Designing a nanobody against a DUF4440 domain-containing protein

The starting design is a 123-residue nanobody (VHH) that sets all three CDR loops against a DUF4440 domain-containing protein from Pseudomonadota.

Target sequence: MLKNKIAYSALLIATFFISFNAHSEEARIENAEERQVMSLINKMTSSLQRGDIEKVMSTYEEGAIVMFEPGMALADREVSAQIFQEMAALKPEVTYSGHEVFIAGNIAMHISPWSMKGKTPDGQEVKQSGLSVAILRRQKDGDWKMIIDNPYASRLEN

Starting nanobody: QVQLQESGGGLVQAGGSLRLSCAASGQGLGVLAMGWFRQAPGKEREFVALINLYTGRTYYADSVQGRFTISRDNAETTVYLQMNSLKPEDTAVYYCAAGVFSLRDPPGLYKYWGQGTQVTVSS

Modelled complex:
Amino acid sequence: MLKNKIAYSALLIATFFISFNAHSEEARIENAEERQVMSLINKMTSSLQRGDIEKVMSTYEEGAIVMFEPGMALADREVSAQIFQEMAALKPEVTYSGHEVFIAGNIAMHISPWSMKGKTPDGQEVKQSGLSVAILRRQKDGDWKMIIDNPYASRLEN
Amino acid sequence: QVQLQESGGGLVQAGGSLRLSCAASGQGLGVLAMGWFRQAPGKEREFVALINLYTGRTYYADSVQGRFTISRDNAETTVYLQMNSLKPEDTAVYYCAAGVFSLRDPPGLYKYWGQGTQVTVSS
């Protein structure tokens, strides 16, 4: 009885490893591309938190659309950089409560609930939250850049 | 650098109306919102009204909702505050402010401020 339990346990482990390896390779390739997309999103966020606006802007294509407020689509790169400069002055702490990444060819979609805490220069608290949907395009060098950044994807919900 | 100049303040009887103007001049990339704050004697400066310069959306403090209207001219260099049904509690110095739009109303989000215009509502 005890030998049979040990044999079943060893057999289940071996079966699991074989199936895990085949499925794991597909998941590992998919996870690698998802990690590249998430790395770009994290680069944008960490750069904003450090106030490195040049690096924030480098995560966007030249003609990218950014929605800085619900329903406000802005494609002006110079104005976007200045808005990010003002946002960085709040010393924002951004938190994501989950991530979903969907990849179709050279296009990716990143979906994440987010929250932000910051303070004005005179010490007043600022809080915001929302649902972010970002659309990214694969670049020729294999990196990703955002082409649409909408942190207010839930604005049409009543 | 953006400079803001208020005008249109004065003395008015309760129930009356005034229109404040705020003329913006200078260079100010990144200005997305203009608004009005007020400060009564011995009180903290408080939010009154805001207009988003890109969407045209307006926001009001509860105490002025339905009585005050914020708007802008066609050239979008001047913002107005139409104040109707004025009450003695509306007596304050009114300040124009400009900055990055916020869904919050703390005055620290506004980078540029005018010098203020006095509004006095007598009973």

Numbering is sequential along each chain, with no antibody scheme. CDR1 lies against the target's Q82, I83 and M72, while CDR2 meets E69, M72 and L74. CDR3 reaches from the helical residues I83, E86 and L90 to the strand residues T120, Q124 and V126.

All structures and binding effects here come from computation, not measurement. Each variant is built on the best design so far, the incumbent, and compared with it. Every change is in the nanobody.

1. What does S102D+L103I do in CDR3? The variant ranks lower. In the incumbent, S102 only grazes the target's E69, and L103 brushes Q128 and Y152. Aspartate may be repelled by E69, but the variant has no reliable pose, and the effects of the two changes cannot be separated.

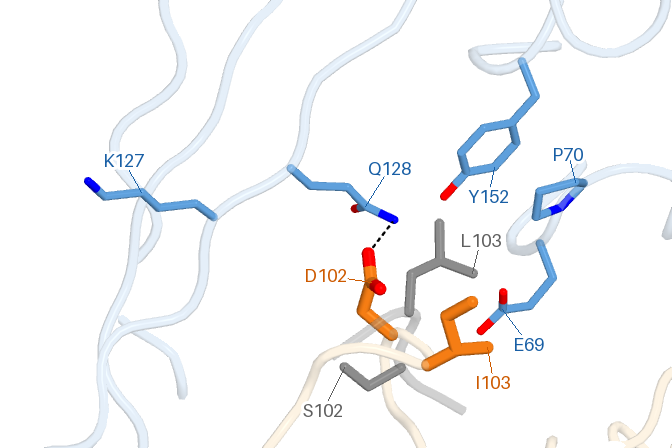
S102D+L103I near the target's E69, Q128 and Y152, with old side chains in gray, new ones in orange and target residues in blue. Each close-up shows one of several predicted models, with close polar atoms joined by dashes; some don't hold up in repeat predictions, and the text doesn't count them.

2. How does L103F+R104K+L109D fare? Predicted affinity falls sharply. The nanobody's L103 and R104 make only glancing contact, whereas L109 nestles against the target's L90, T120 and V126. Placing a charge on that largely nonpolar patch is a plausible cost, though the new contacts are uncertain and no single change is isolated.

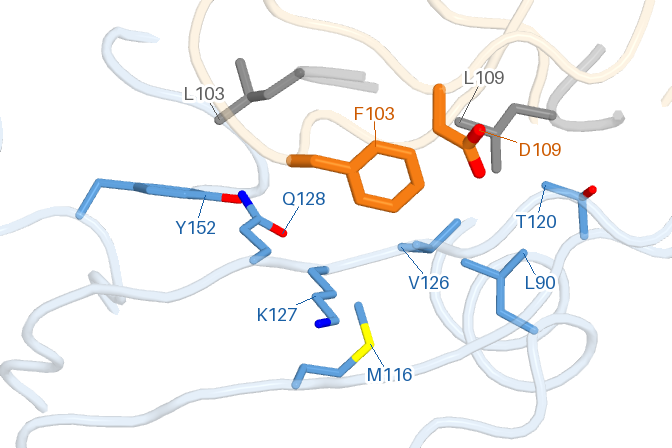
L103F and L109D with the target's L90, T120, V126, Q128 and Y152.

3. What happens with T55R in CDR2? It is predicted to bind worse. T55 rests against the target's M72, and the arginine variant cannot be placed with confidence. A long, charged side chain may suit this methionine surface less well than compact threonine.

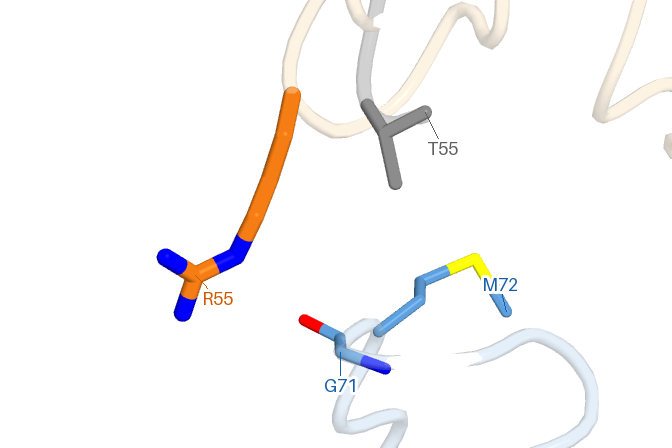
T55R beside the target's G71 and M72.

4. What comes of L29Y+G30V+K111Y? The modelled interaction gets weaker. In CDR1, L29 leans on the target's E78 and Q82, and the G30 backbone hydrogen-bonds to Q82. In CDR3, K111 forms a salt bridge with the target's E86. Tyrosine cannot keep that charge pair, but with three changes and an uncertain pose, this is only one possible cause.

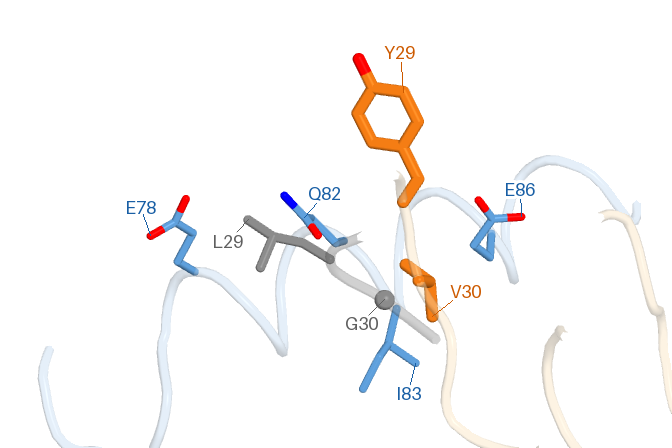
G30V and L29Y, overlaid on the earlier pose, with the target's E78, Q82, I83 and E86.

5. What is the effect of V100K in CDR3? The change is predicted to be damaging. V100 fits against the target's I83 and E86. Lysine might in principle pair with E86, yet no dependable pose emerges, which suggests that a short, nonpolar side chain suits this spot better.

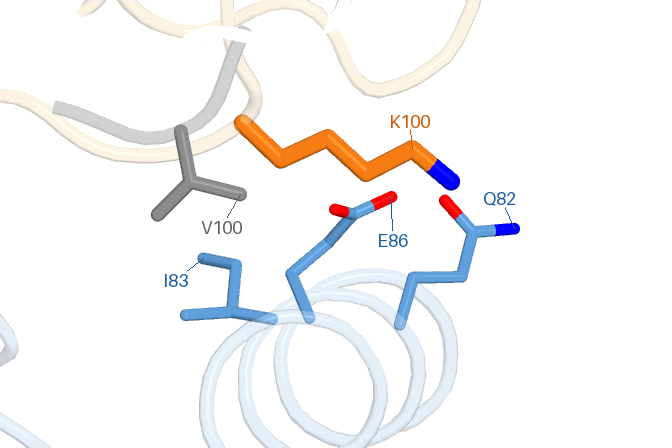
V100K with the target's Q82, I83 and E86.

6. Where does N52E+F101M rank? It ranks lower than the incumbent. N52 in CDR2 hydrogen-bonds to the target's E69, and F101 in CDR3 lies against the same residue. Glutamate would bring a like charge to E69, and methionine lacks the broad aromatic face. Either could matter, as the variant's placement is unresolved.

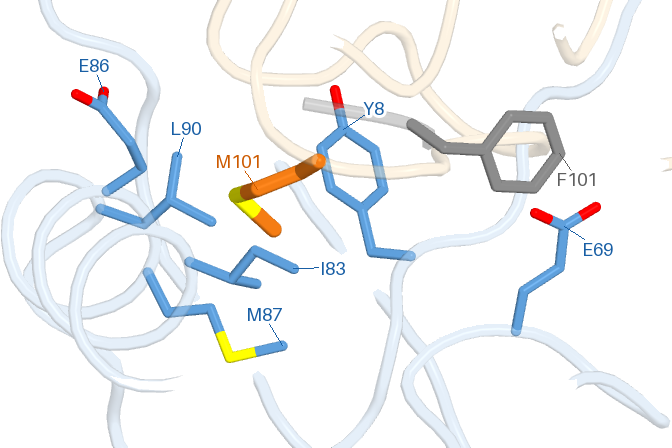
F101M among the target's E69, I83, E86, M87 and L90.

7. What about F101K alone? It is predicted to bind much worse. Although F101 touches the target's acidic E69, a positive charge here yields no trustworthy pose. The ring's nonpolar bulk probably matters more than any charge pairing that lysine could offer.

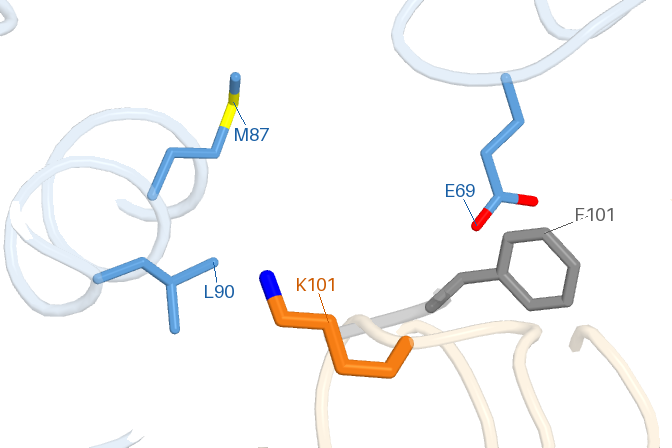
F101K, overlaid on the earlier pose, with the target's E69, M87 and L90.

8. How does N52Y+Y54I+F101K compare? The modelled interaction gets far weaker. The changes replace the asparagine bonded to the target's E69, the CDR2 ring covering M72 and L74, and the CDR3 ring beside E69. The new pose is uncertain. Since F101K is predicted to be very damaging by itself, little can be inferred about the other two.

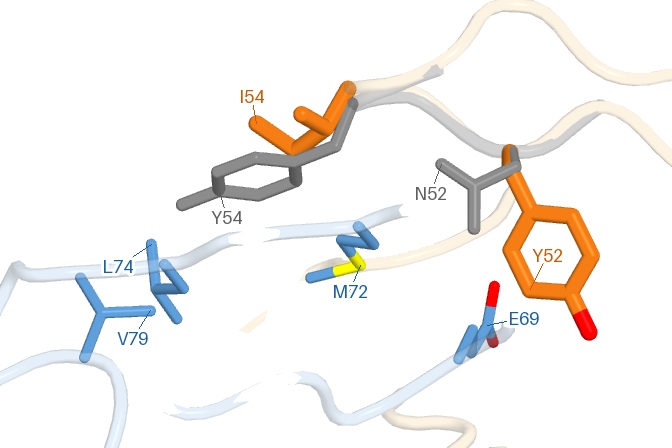
Y54I and N52Y, overlaid on the earlier pose, with the target's E69, M72, L74 and V79.

9. What follows from S102R+P106S in CDR3? Predicted affinity falls. S102 sits at the edge of the target's E69, and P106 presses against Q124. Arginine may be too large for its site, or losing proline may loosen the loop. Without a settled pose, both remain conjecture.

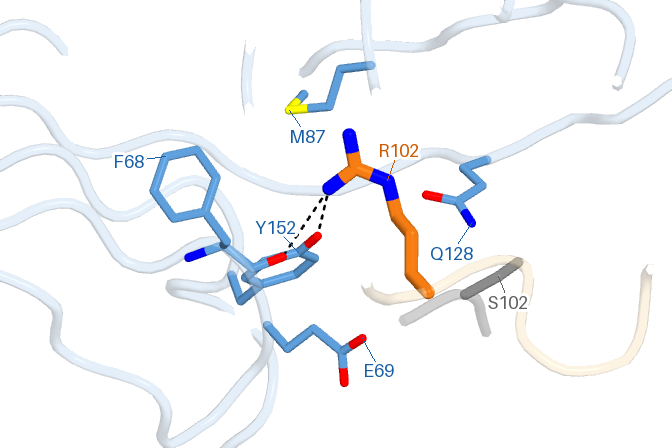
S102R with the target's F68, E69, M87, Q128 and Y152.

10. What does L29Q+Y54R+T55S bring? This variant ranks far lower. L29 contacts the target's E78 and Q82, Y54 covers M72 and L74, and T55 also meets M72. Each replacement is more polar, so lost hydrophobic contact is a reasonable inference, although the model cannot say reliably where the variant sits.

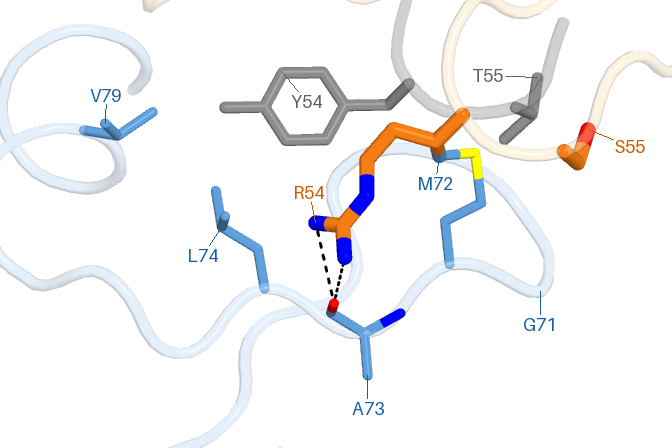
Y54R and T55S near the target's G71, M72, A73 and L74.

11. How does G30L play out in CDR1? Predicted affinity rises sharply, and the variant becomes the incumbent. The glycine backbone's hydrogen bond to the target's Q82 gives way to a leucine side chain resting on I83. Elsewhere, the nanobody's S102 gains a hydrogen bond to E69. Covering nonpolar helix surface probably helps. The earlier valine here came with two other changes, so it is not a clean comparison.

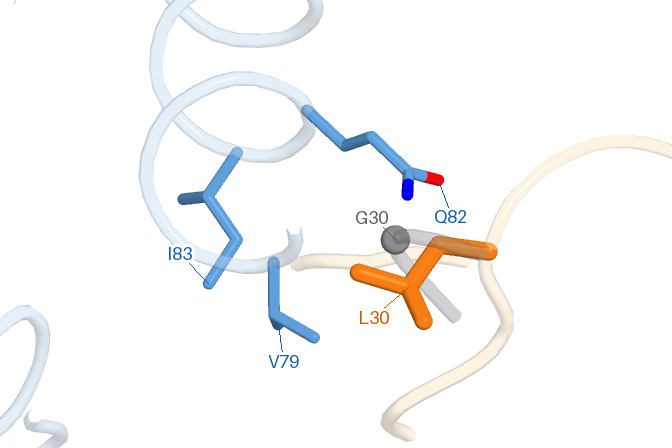
G30L with the target's V79, Q82 and I83.

12. What results from Y54L+V100F? The pair is predicted to be very damaging. In the incumbent, Y54 lies across the target's M72 and L74 and hydrogen-bonds to the A73 backbone, while V100 meets I83 and E86. Leucine has no hydroxyl to offer, and phenylalanine may crowd the helix. No credible pose is available to distinguish these explanations.

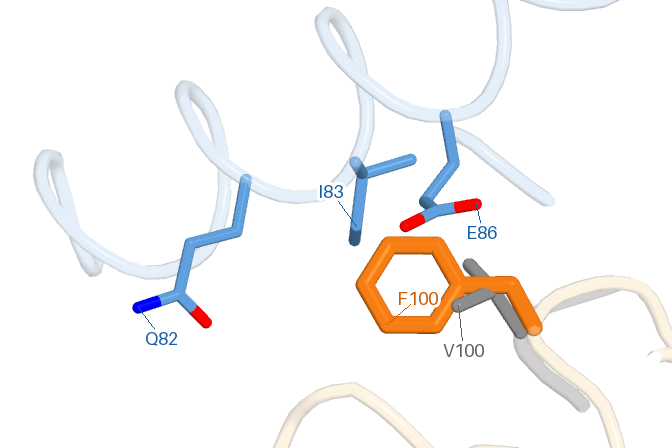
V100F with the target's Q82, I83 and E86.

13. What happens with L32F+P106I+L109I? The variant is predicted to bind better, and all three changes carry forward. In CDR1, L32 touched the target's I83, whereas F32 also reaches M72 and V79. I106 keeps proline's contacts with Q124 and V126, and I109 holds L90 and T120 but leaves V126. The nanobody's T55 picks up G71, and F101 trades L90 for I83. Wider nonpolar coverage by F32 is a plausible contributor, though it is not tested alone.

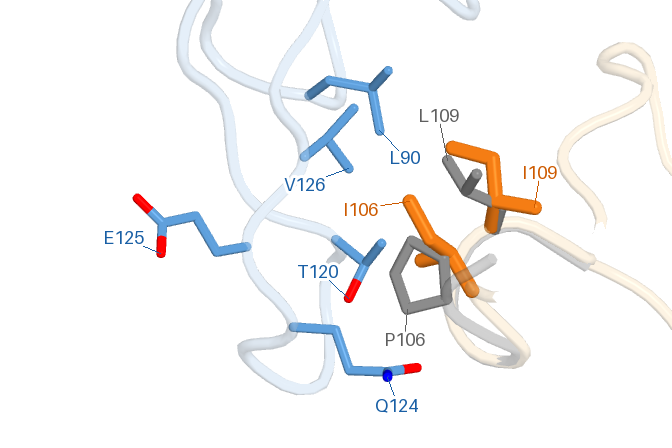
P106I and L109I with the target's L90, T120, Q124 and V126.

14. How does V100T+I109P fare in CDR3? Predicted affinity falls steeply. V100 sat firmly against the target's I83 and E86, but threonine only skims M72 and E86. P109 gives up L90 and scarcely reaches T120. The nanobody's G108 also loses its backbone hydrogen bond to Q124. Although L103 now meets V126, that apparently cannot offset the looser fit at both sites.

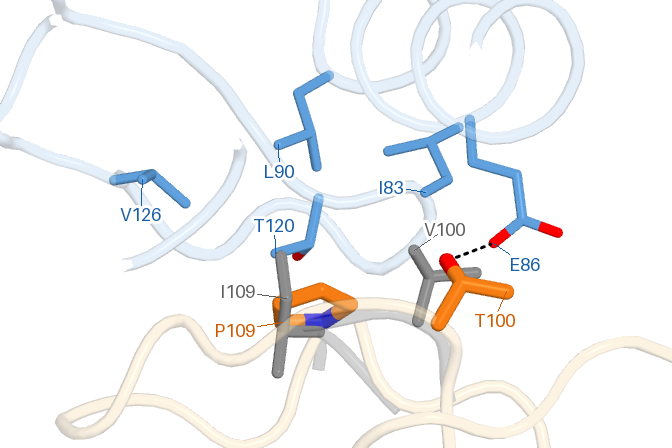
V100T and I109P with the target's I83, E86, L90, T120 and V126.

15. What does S102E do? The modelled interaction gets weaker. S102 hydrogen-bonds to the target's E69 through both backbone and side chain. Glutamate keeps the backbone bond and touches E69, but sets negative charge against negative charge, and the nanobody's N52 loses its own bond to E69. Repulsion would also fit the earlier variant containing S102D.

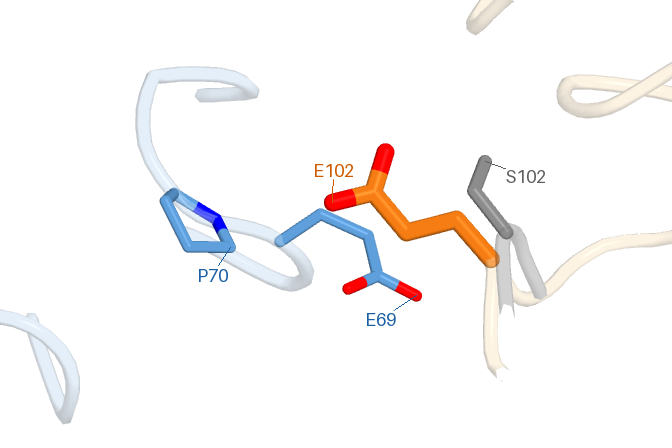
S102E beside the target's E69 and P70.

16. Where does G28T+L103I rank? It ranks higher and becomes the incumbent. Position 28 in CDR1 has no lasting target contact before or after, and I103 brushes the target's V126 and Q128 just as leucine did. Elsewhere, the nanobody's L29 gains V79 and F101 regains L90. The changed residues' own contacts do not explain the result, so an indirect effect on loop shape is possible.

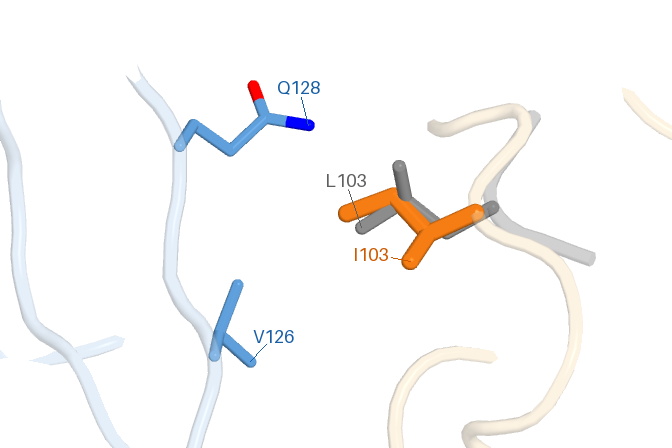
L103I near the target's V126 and Q128.

The best design overall is this last incumbent, G28T+G30L+L32F+L103I+P106I+L109I. It ranks far higher than the start, and its interface is modelled with confidence.

Final nanobody: QVQLQESGGGLVQAGGSLRLSCAASGQTLLVFAMGWFRQAPGKEREFVALINLYTGRTYYADSVQGRFTISRDNAETTVYLQMNSLKPEDTAVYYCAAGVFSIRDIPGIYKYWGQGTQVTVSS

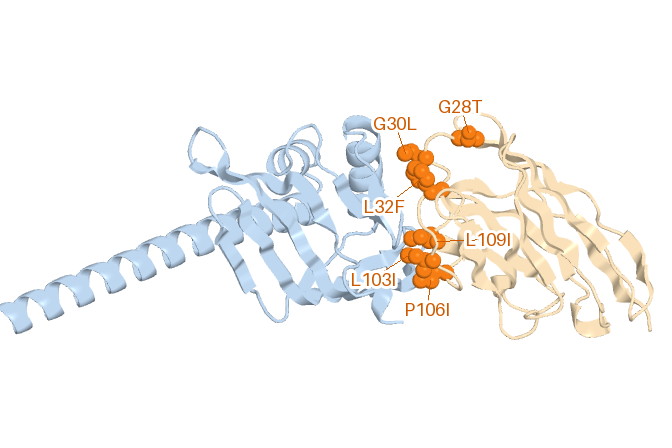
The final complex, with the target in pale blue, the nanobody in pale orange and side chains that differ from the start as orange spheres.

The predictions favor nonpolar cover over the target's helix from V79 to L90 and over M72. In the final model, the nanobody's L29 meets V79, L30 now rests on Q82, and F32 spans M72 and I83. Leucine at 30 is the only improvement traced to a single change. In CDR3, the predictions favor compact valine at 100, aromatic phenylalanine at 101, and branched aliphatic side chains at 106 and 109 against the target's Q124, V126, L90 and T120.

Around the target's E69, the models favor small, neutral hydrogen-bonding residues, namely N52 and S102. They also retain Y54 and T55 over the target's M72, the G108 backbone bond to Q124, and the K111 salt bridge with E86, although Y54 and K111 are only ever changed in combination.

The predictions argue against an acid at 102, long positive side chains at 55, 100 or 101 and, less certainly, aspartate or proline at 109. Even beside the target's acidic residues, they favor close nonpolar fit and neutral hydrogen bonds over added charge.